Q: The target is a glutamine amidotransferase domain-containing protein from Porphyromonas: MKRILIINHHDSFVYNLVQIIRERTDCAYKFINTEDLDENLSLLKDYEYILLSPGPGHPEEFPHLIPTILRCVETHSILGVCLGMQAIALAFGGKIECLPKPKHGHKSRITISGNGSRKLFEGLSAPIFVARYHSWVVSKEHLPSCLSIDAYDEELNIAALSHKKYPICGVQFHPESVITEQGRAIIDNWLK

The starting design is a 63-residue minibinder: MKKEKNKITKEEYEKIKKEMNKQFFKKVDEIRKLVKSPEKADEIQAIAEDEHHKSEKNLKKLL

The two are predicted to dock like this:
Amino acid sequence: MKRILIINHHDSFVYNLVQIIRERTDCAYKFINTEDLDENLSLLKDYEYILLSPGPGHPEEFPHLIPTILRCVETHSILGVCLGMQAIALAFGGKIECLPKPKHGHKSRITISGNGSRKLFEGLSAPIFVARYHSWVVSKEHLPSCLSIDAYDEELNIAALSHKKYPICGVQFHPESVITEQGRAIIDNWLK
Amino acid sequence: MKKEKNKITKEEYEKIKKEMNKQFFKKVDEIRKLVKSPEKADEIQAIAEDEHHKSEKNLKKLL
């Protein structure tokens, strides 16, 4: 039984993400809002997987988000979605930048990087289409050397990244969206 | 027989739904501010509405 802590960052669509986990027969989960996270880490000891939800604004507006990533680096498998991916990049010394033209519900093709991890995309059929709902991107120029780029969007922005040593990964797109037809498979690949 | 440990009460459901609606309307406001074409904004909002309705339906399954 895989134990997954889902941390919500004020995301209006978060229960589409929760539903993907609920539909699995091999998972137990706990859902919390970021404001309720216990700083003594007692809650984190019970759940070896952490799913960081999307959310509005900048990751630093959520005081527990980056500290939780840093505390759990060596002990947890982490998937960050949208805001969650941006927080992973920031936690390891990266930067985020505002897009010239924000994306809200945009269907976008992604291309898997030849130099990154393929774990999240194993068994997926090309072309891979995803939903983008974001105003911020992780900077390629300032990407920390401990992170690899696993996929690019059509504008060559980072669509997915992972840590080179630890099972920590993120996606800029929304695997829970109806637009992301193969999104369940991406979540399943994270939990393999 | 699988019983979900994350079930919620009707009172909890209504509270969560209210917060989700609040966050959704903030998203609609952002779309209207950032997307200059009214027709494009309508299209994007319609997609966001569909995602929101589905998220509420999925929340309701926890009752």

Where do they meet?

A: The binder's second and third helices lie across the target's S12 to R22 stretch and reach P102, H104, Y133 and S177 to I179. Its first helix touches target Y29. Every structure and binding outcome here comes from computation rather than experiment.

Q: How does L59F in the binder change predicted binding?

A: It erodes it. Binder L59, in the third helix, rests against target Y15. With phenylalanine there is no reliable pose, perhaps because the ring is too bulky.

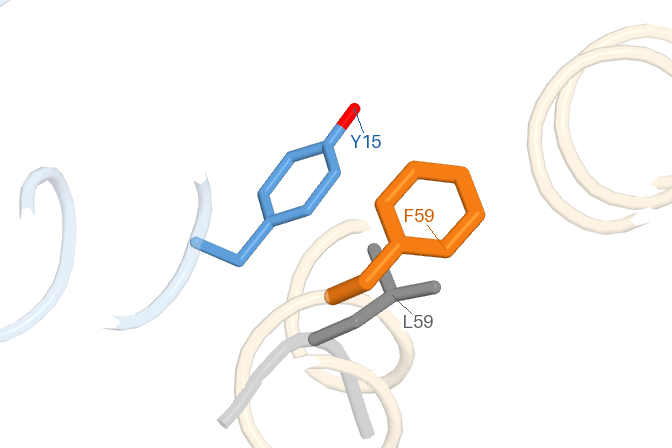
L59F beside target Y15, with the old side chain gray, the new one orange and target residues blue. Throughout, dashed lines are the polar contacts of just the one model drawn; some don't hold up in repeat predictions, and the text doesn't count them.

Q: If we introduce K54S, should the binder improve?

A: No, expect no meaningful change. This third-helix position trades packing against target N16 for a hydrogen bond to it, apparently an even exchange.

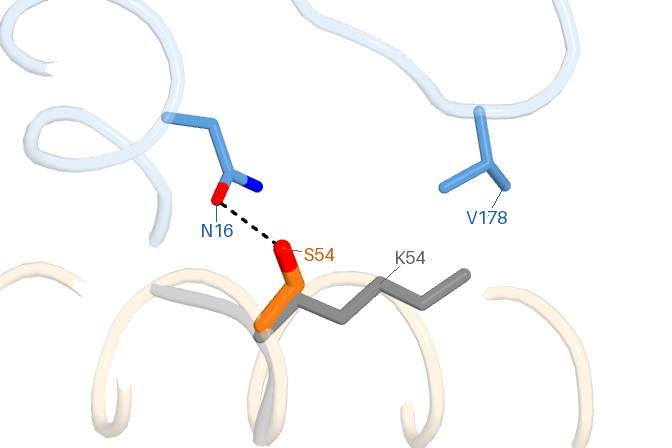
K54S with target N16 and V178.

Q: How would you describe the impact of E51K?

A: Strongly negative, most likely. Binder E51, in the third helix, packs against target F13 and hydrogen-bonds to Y133, S177 and the V178 backbone. Lysine cannot accept those bonds, which may explain why no dependable pose emerges.

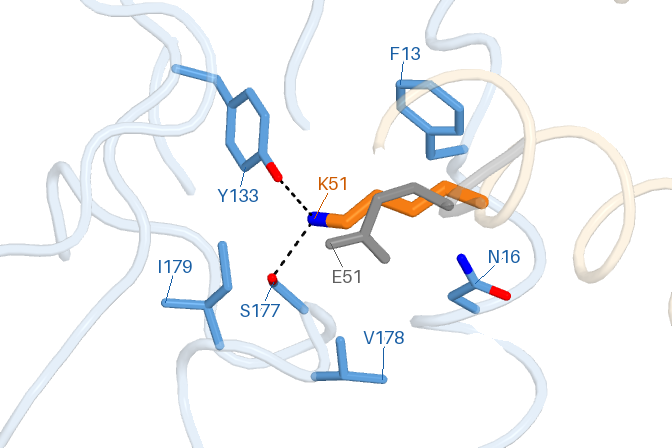
E51K with target F13, N16, Y133 and S177 to I179.

Q: What does K54M do?

A: It leaves predicted binding as is. Methionine keeps the contact with target N16 and adds V178, but the extra nonpolar packing seems to buy little.

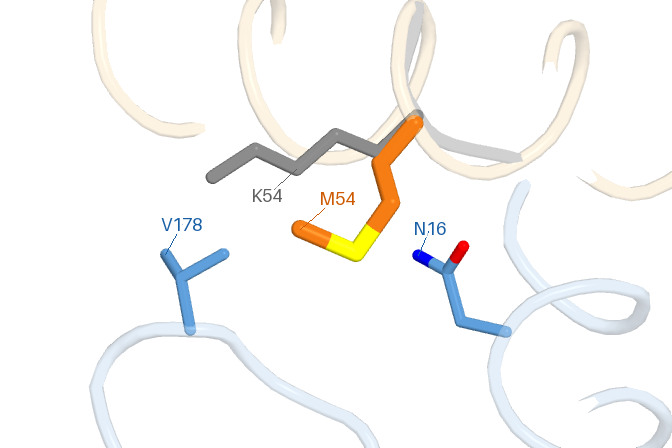
K54M with target N16 and V178.

Q: Should we expect a gain from L59N?

A: No, expect a decline. The pose becomes uncertain. Asparagine is polar and probably covers target Y15 less well than leucine does.

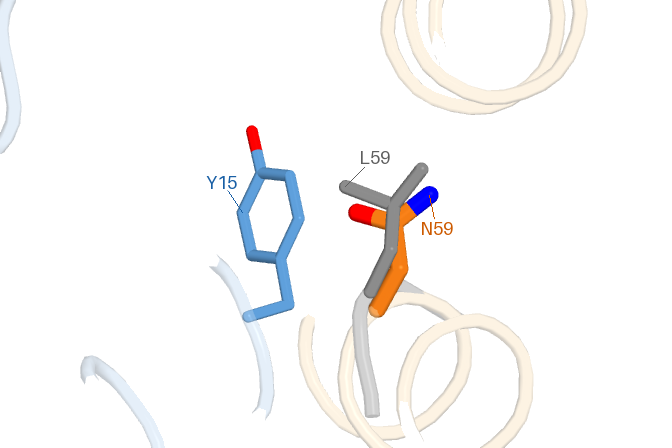
L59N with target Y15.

Q: What is the impact of N58E?

A: Very negative, most likely. Binder N58, in the third helix, fits against target Y15 and Q19 and hydrogen-bonds to N16. Glutamate yields no trustworthy pose; it is longer, charged and unable to donate a side-chain hydrogen bond.

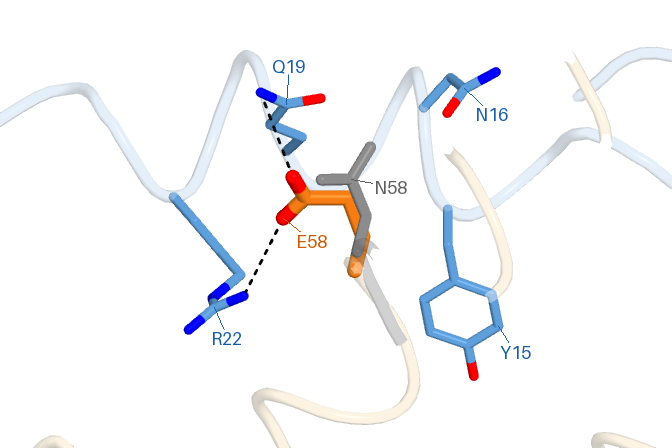
N58E with target Y15, N16, Q19 and R22.

Q: How does L62K change binding?

A: It sharply erodes predicted binding. Binder L62, near the end of the third helix, lies against target Y15 and R22. Lysine leaves the pose unresolved, plausibly because it replaces a greasy contact with a positive charge beside arginine.

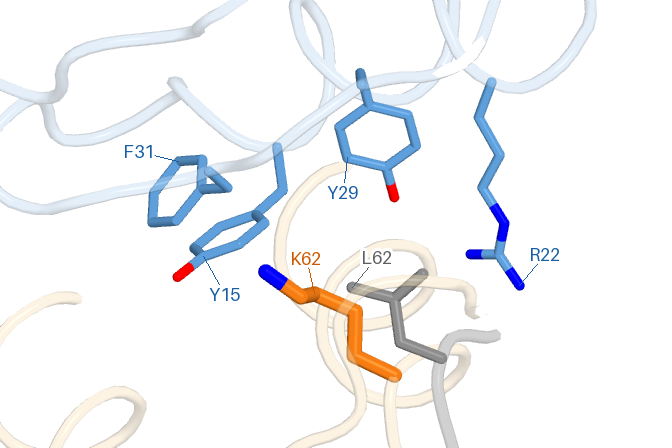
L62K with target Y15, R22, Y29 and F31.

Q: Would N58K improve the binder?

A: No, expect a decline, again without a reliable pose. Both charges fare worse here, suggesting that the space by target Y15, N16 and Q19 suits a short, neutral amide.

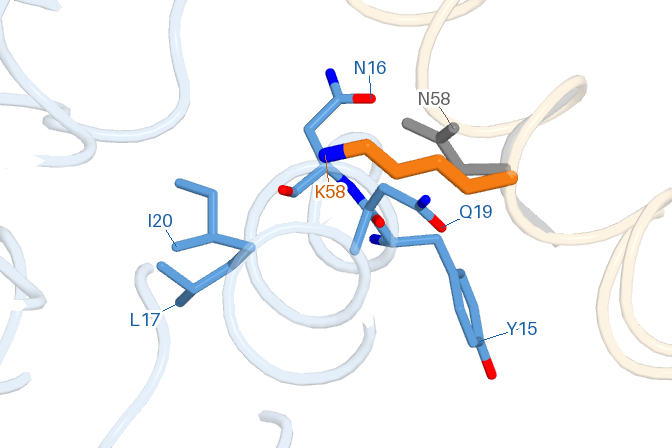
N58K laid onto the earlier design's pose, with target Y15, N16, L17, Q19 and I20.

Q: How would you describe the effect of K2S?

A: Negligible, most likely. Binder K2, in the first helix, only grazes target T25. Serine hydrogen-bonds to the C27 backbone and touches A28, yet these contacts bring no clear benefit.

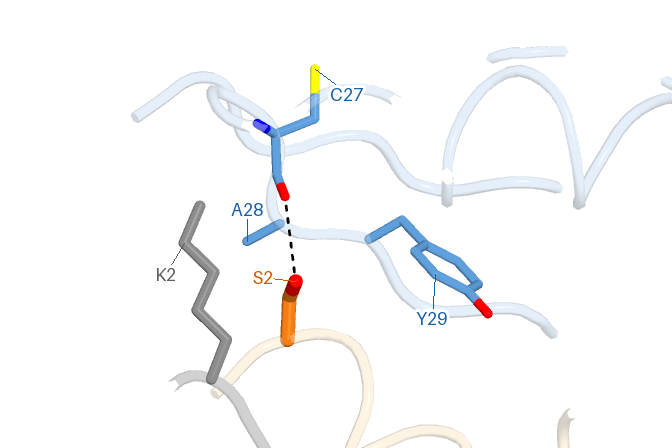
K2S with target C27, A28 and Y29, the old binder laid onto the new pose.

Q: What does L34Q do?

A: It leaves predicted binding about the same. Glutamine keeps this second-helix position against target P102 and adds a hydrogen bond to H104, so the spot seems to tolerate a polar side chain. The starting sequence remains the working design.

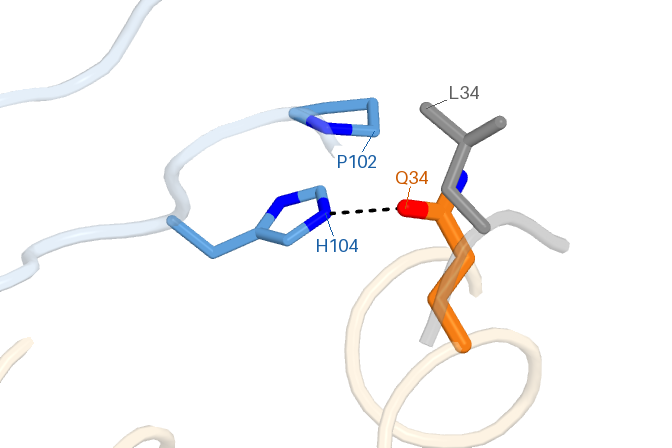
L34Q with target P102 and H104.

Q: If we introduce K5E, should the binder improve?

A: Yes, a large improvement is expected. Binder K5, in the first helix, has no stable partner, whereas glutamate hydrogen-bonds to target Y47. Nearby target K30 may also favor an acid. Elsewhere, binder K27 gains a salt bridge with target D11, while binder E51 loses its bond to Y133. This candidate becomes the working design.

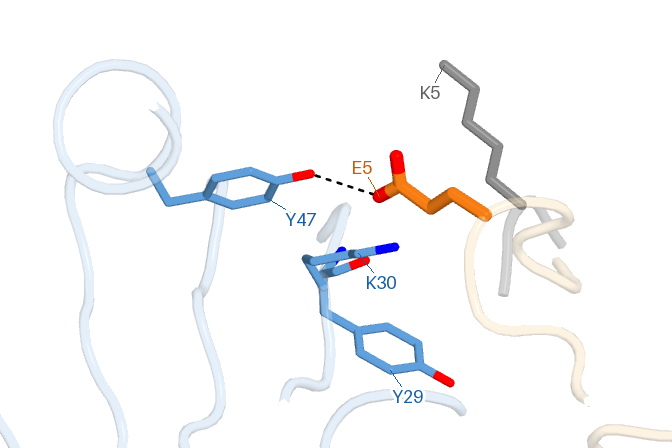
K5E with target Y29, K30 and Y47.

Q: What is the impact of E5Q on that design?

A: Strongly negative, most likely. The bond to target Y47 disappears, as do binder N6's bond to the F31 backbone, binder E30's bond to H104 and the K27 salt bridge. Glutamine has nearly glutamate's shape, so the charge appears to matter.

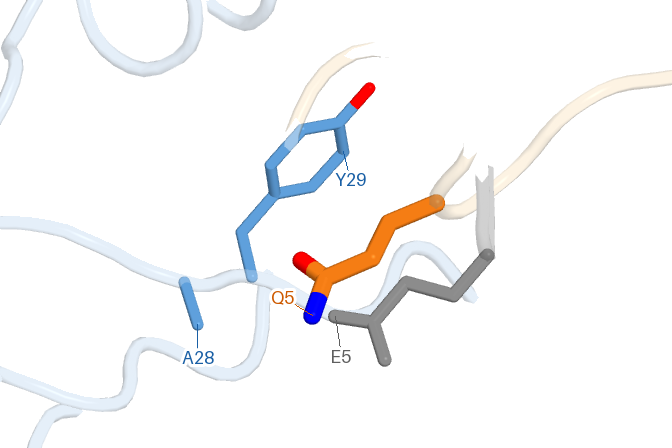
E5Q with target A28 and Y29, the old binder laid onto the new pose.

Q: How does M20K change binding?

A: It erodes predicted binding. Binder M20, in the second helix, packs against target Y15. Lysine still does, and adds a hydrogen bond to the S12 backbone, but that may not repay the cost of putting a charge in a nonpolar patch.

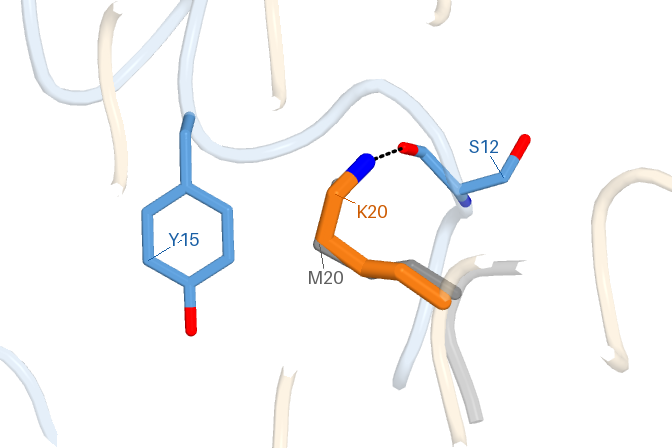
M20K with target S12 and Y15.

Q: Should we expect a gain from K27N?

A: No, expect a decline. Binder K27, in the second helix, pairs with target D11 and leans on F13; asparagine, shorter and neutral, holds neither. Binder E51 regains its bond to Y133, but binder E5, E30 and S55 lose theirs to Y47, H104 and the Y15 backbone.

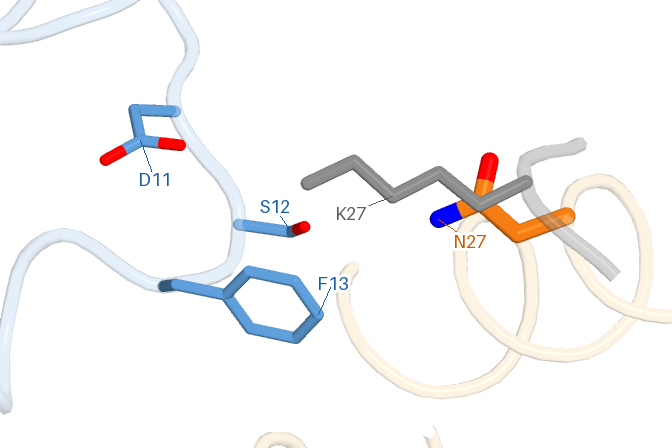
K27N with target D11, S12 and F13.

Q: How would you describe N58E now that E5 is in place?

A: Very negative, most likely, as before. Asparagine's fit against target Y15, N16 and Q19 gives way to an uncertain pose, so the gain at the first helix does not appear to compensate.

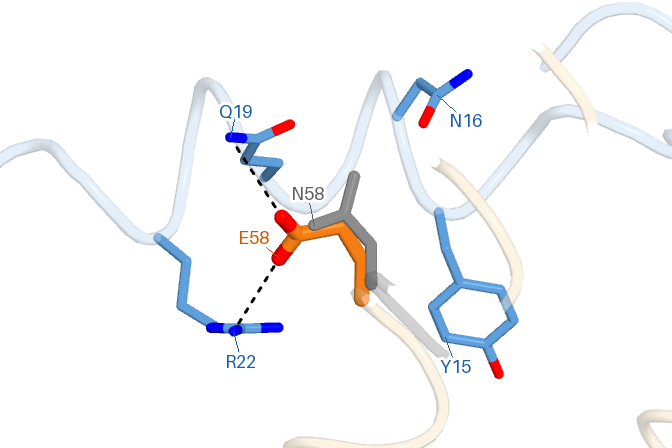
N58E with target Y15, N16, Q19 and R22.

Q: What does E5R do?

A: It greatly weakens predicted binding. Glutamate bonds to target Y47, while arginine produces no dependable pose. With lysine and glutamine also trailing glutamate, this position seems to need a negative charge.

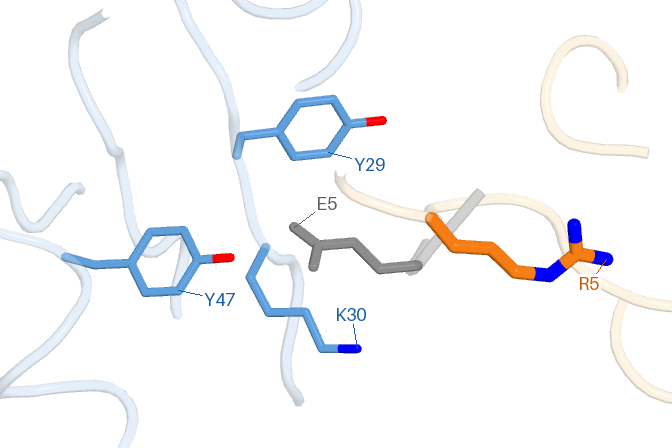
E5R with target Y29, K30 and Y47.

Q: Would K54R improve the binder?

A: Yes, improvement is expected. In the working design, binder K54 touches target V178. Arginine packs against both V178 and N16 and hydrogen-bonds to the E176 backbone. Serine and methionine changed little, so that far-reaching bond is a plausible reason. Binder K2 also gains contact with A28, while binder E51 loses its packing on V178. This candidate becomes the working design.

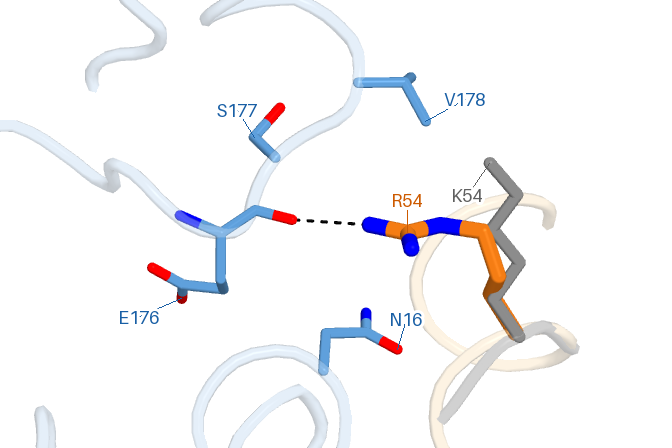
K54R with target N16, E176, S177 and V178.

Q: What is the impact of L59F on this design?

A: Strongly negative, most likely. Phenylalanine still touches target Y15, but binder I16 loses contact with that ring, binder E5 leaves target K30, and the K27 salt bridge to D11 breaks. The larger side chain may shift the whole binder.

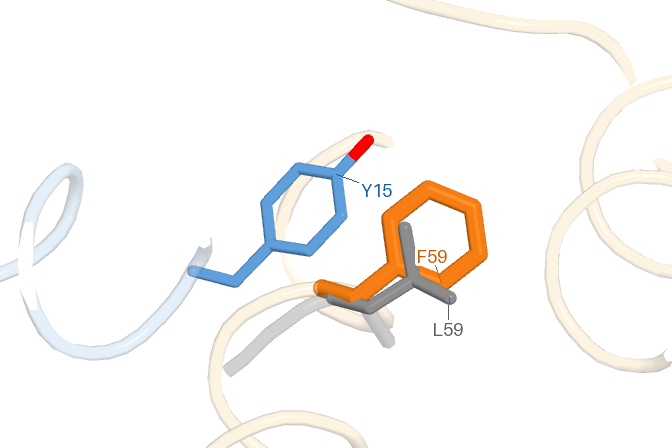
L59F with target Y15.

Q: Which design comes out best?

A: The one carrying K5E+K54R, predicted to bind far better than the start, with a confidently modelled interface: MKKEENKITKEEYEKIKKEMNKQFFKKVDEIRKLVKSPEKADEIQAIAEDEHHRSEKNLKKLL

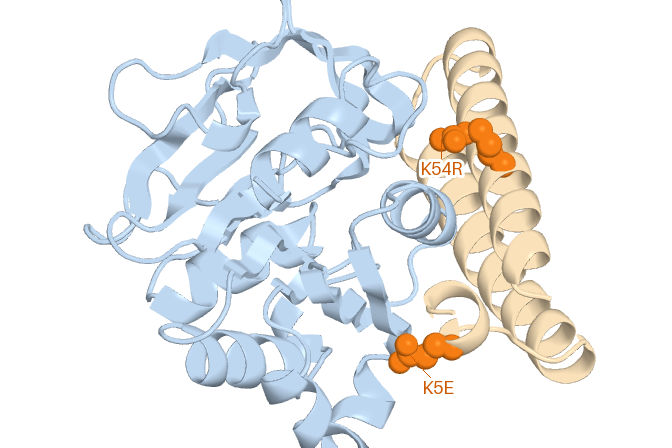
The final complex, target pale blue and binder pale orange, with side chains that differ from the start as orange spheres.

Q: What does this target want from a binder?

A: The predictions favor a nonpolar cover for target Y15, with methionine at binder position 20 and leucines at 59 and 62. Beside them, they favor a short, neutral asparagine at 58, bonding to target N16.

They also favor well-placed charges: glutamate at 5 by target Y47 and K30, lysine at 27 for D11, glutamate at 51 for S177 and the V178 backbone, and arginine at 54 reaching the E176 backbone. Positions 2 and 34 tolerate the polar substitutions tried.

They argue against lysine at 20, 51 or 62, either charge at 58, an aromatic or polar residue at 59, a short neutral one at 27, and losing the acid at 5. An added hydrogen bond alone does not guarantee better predicted binding.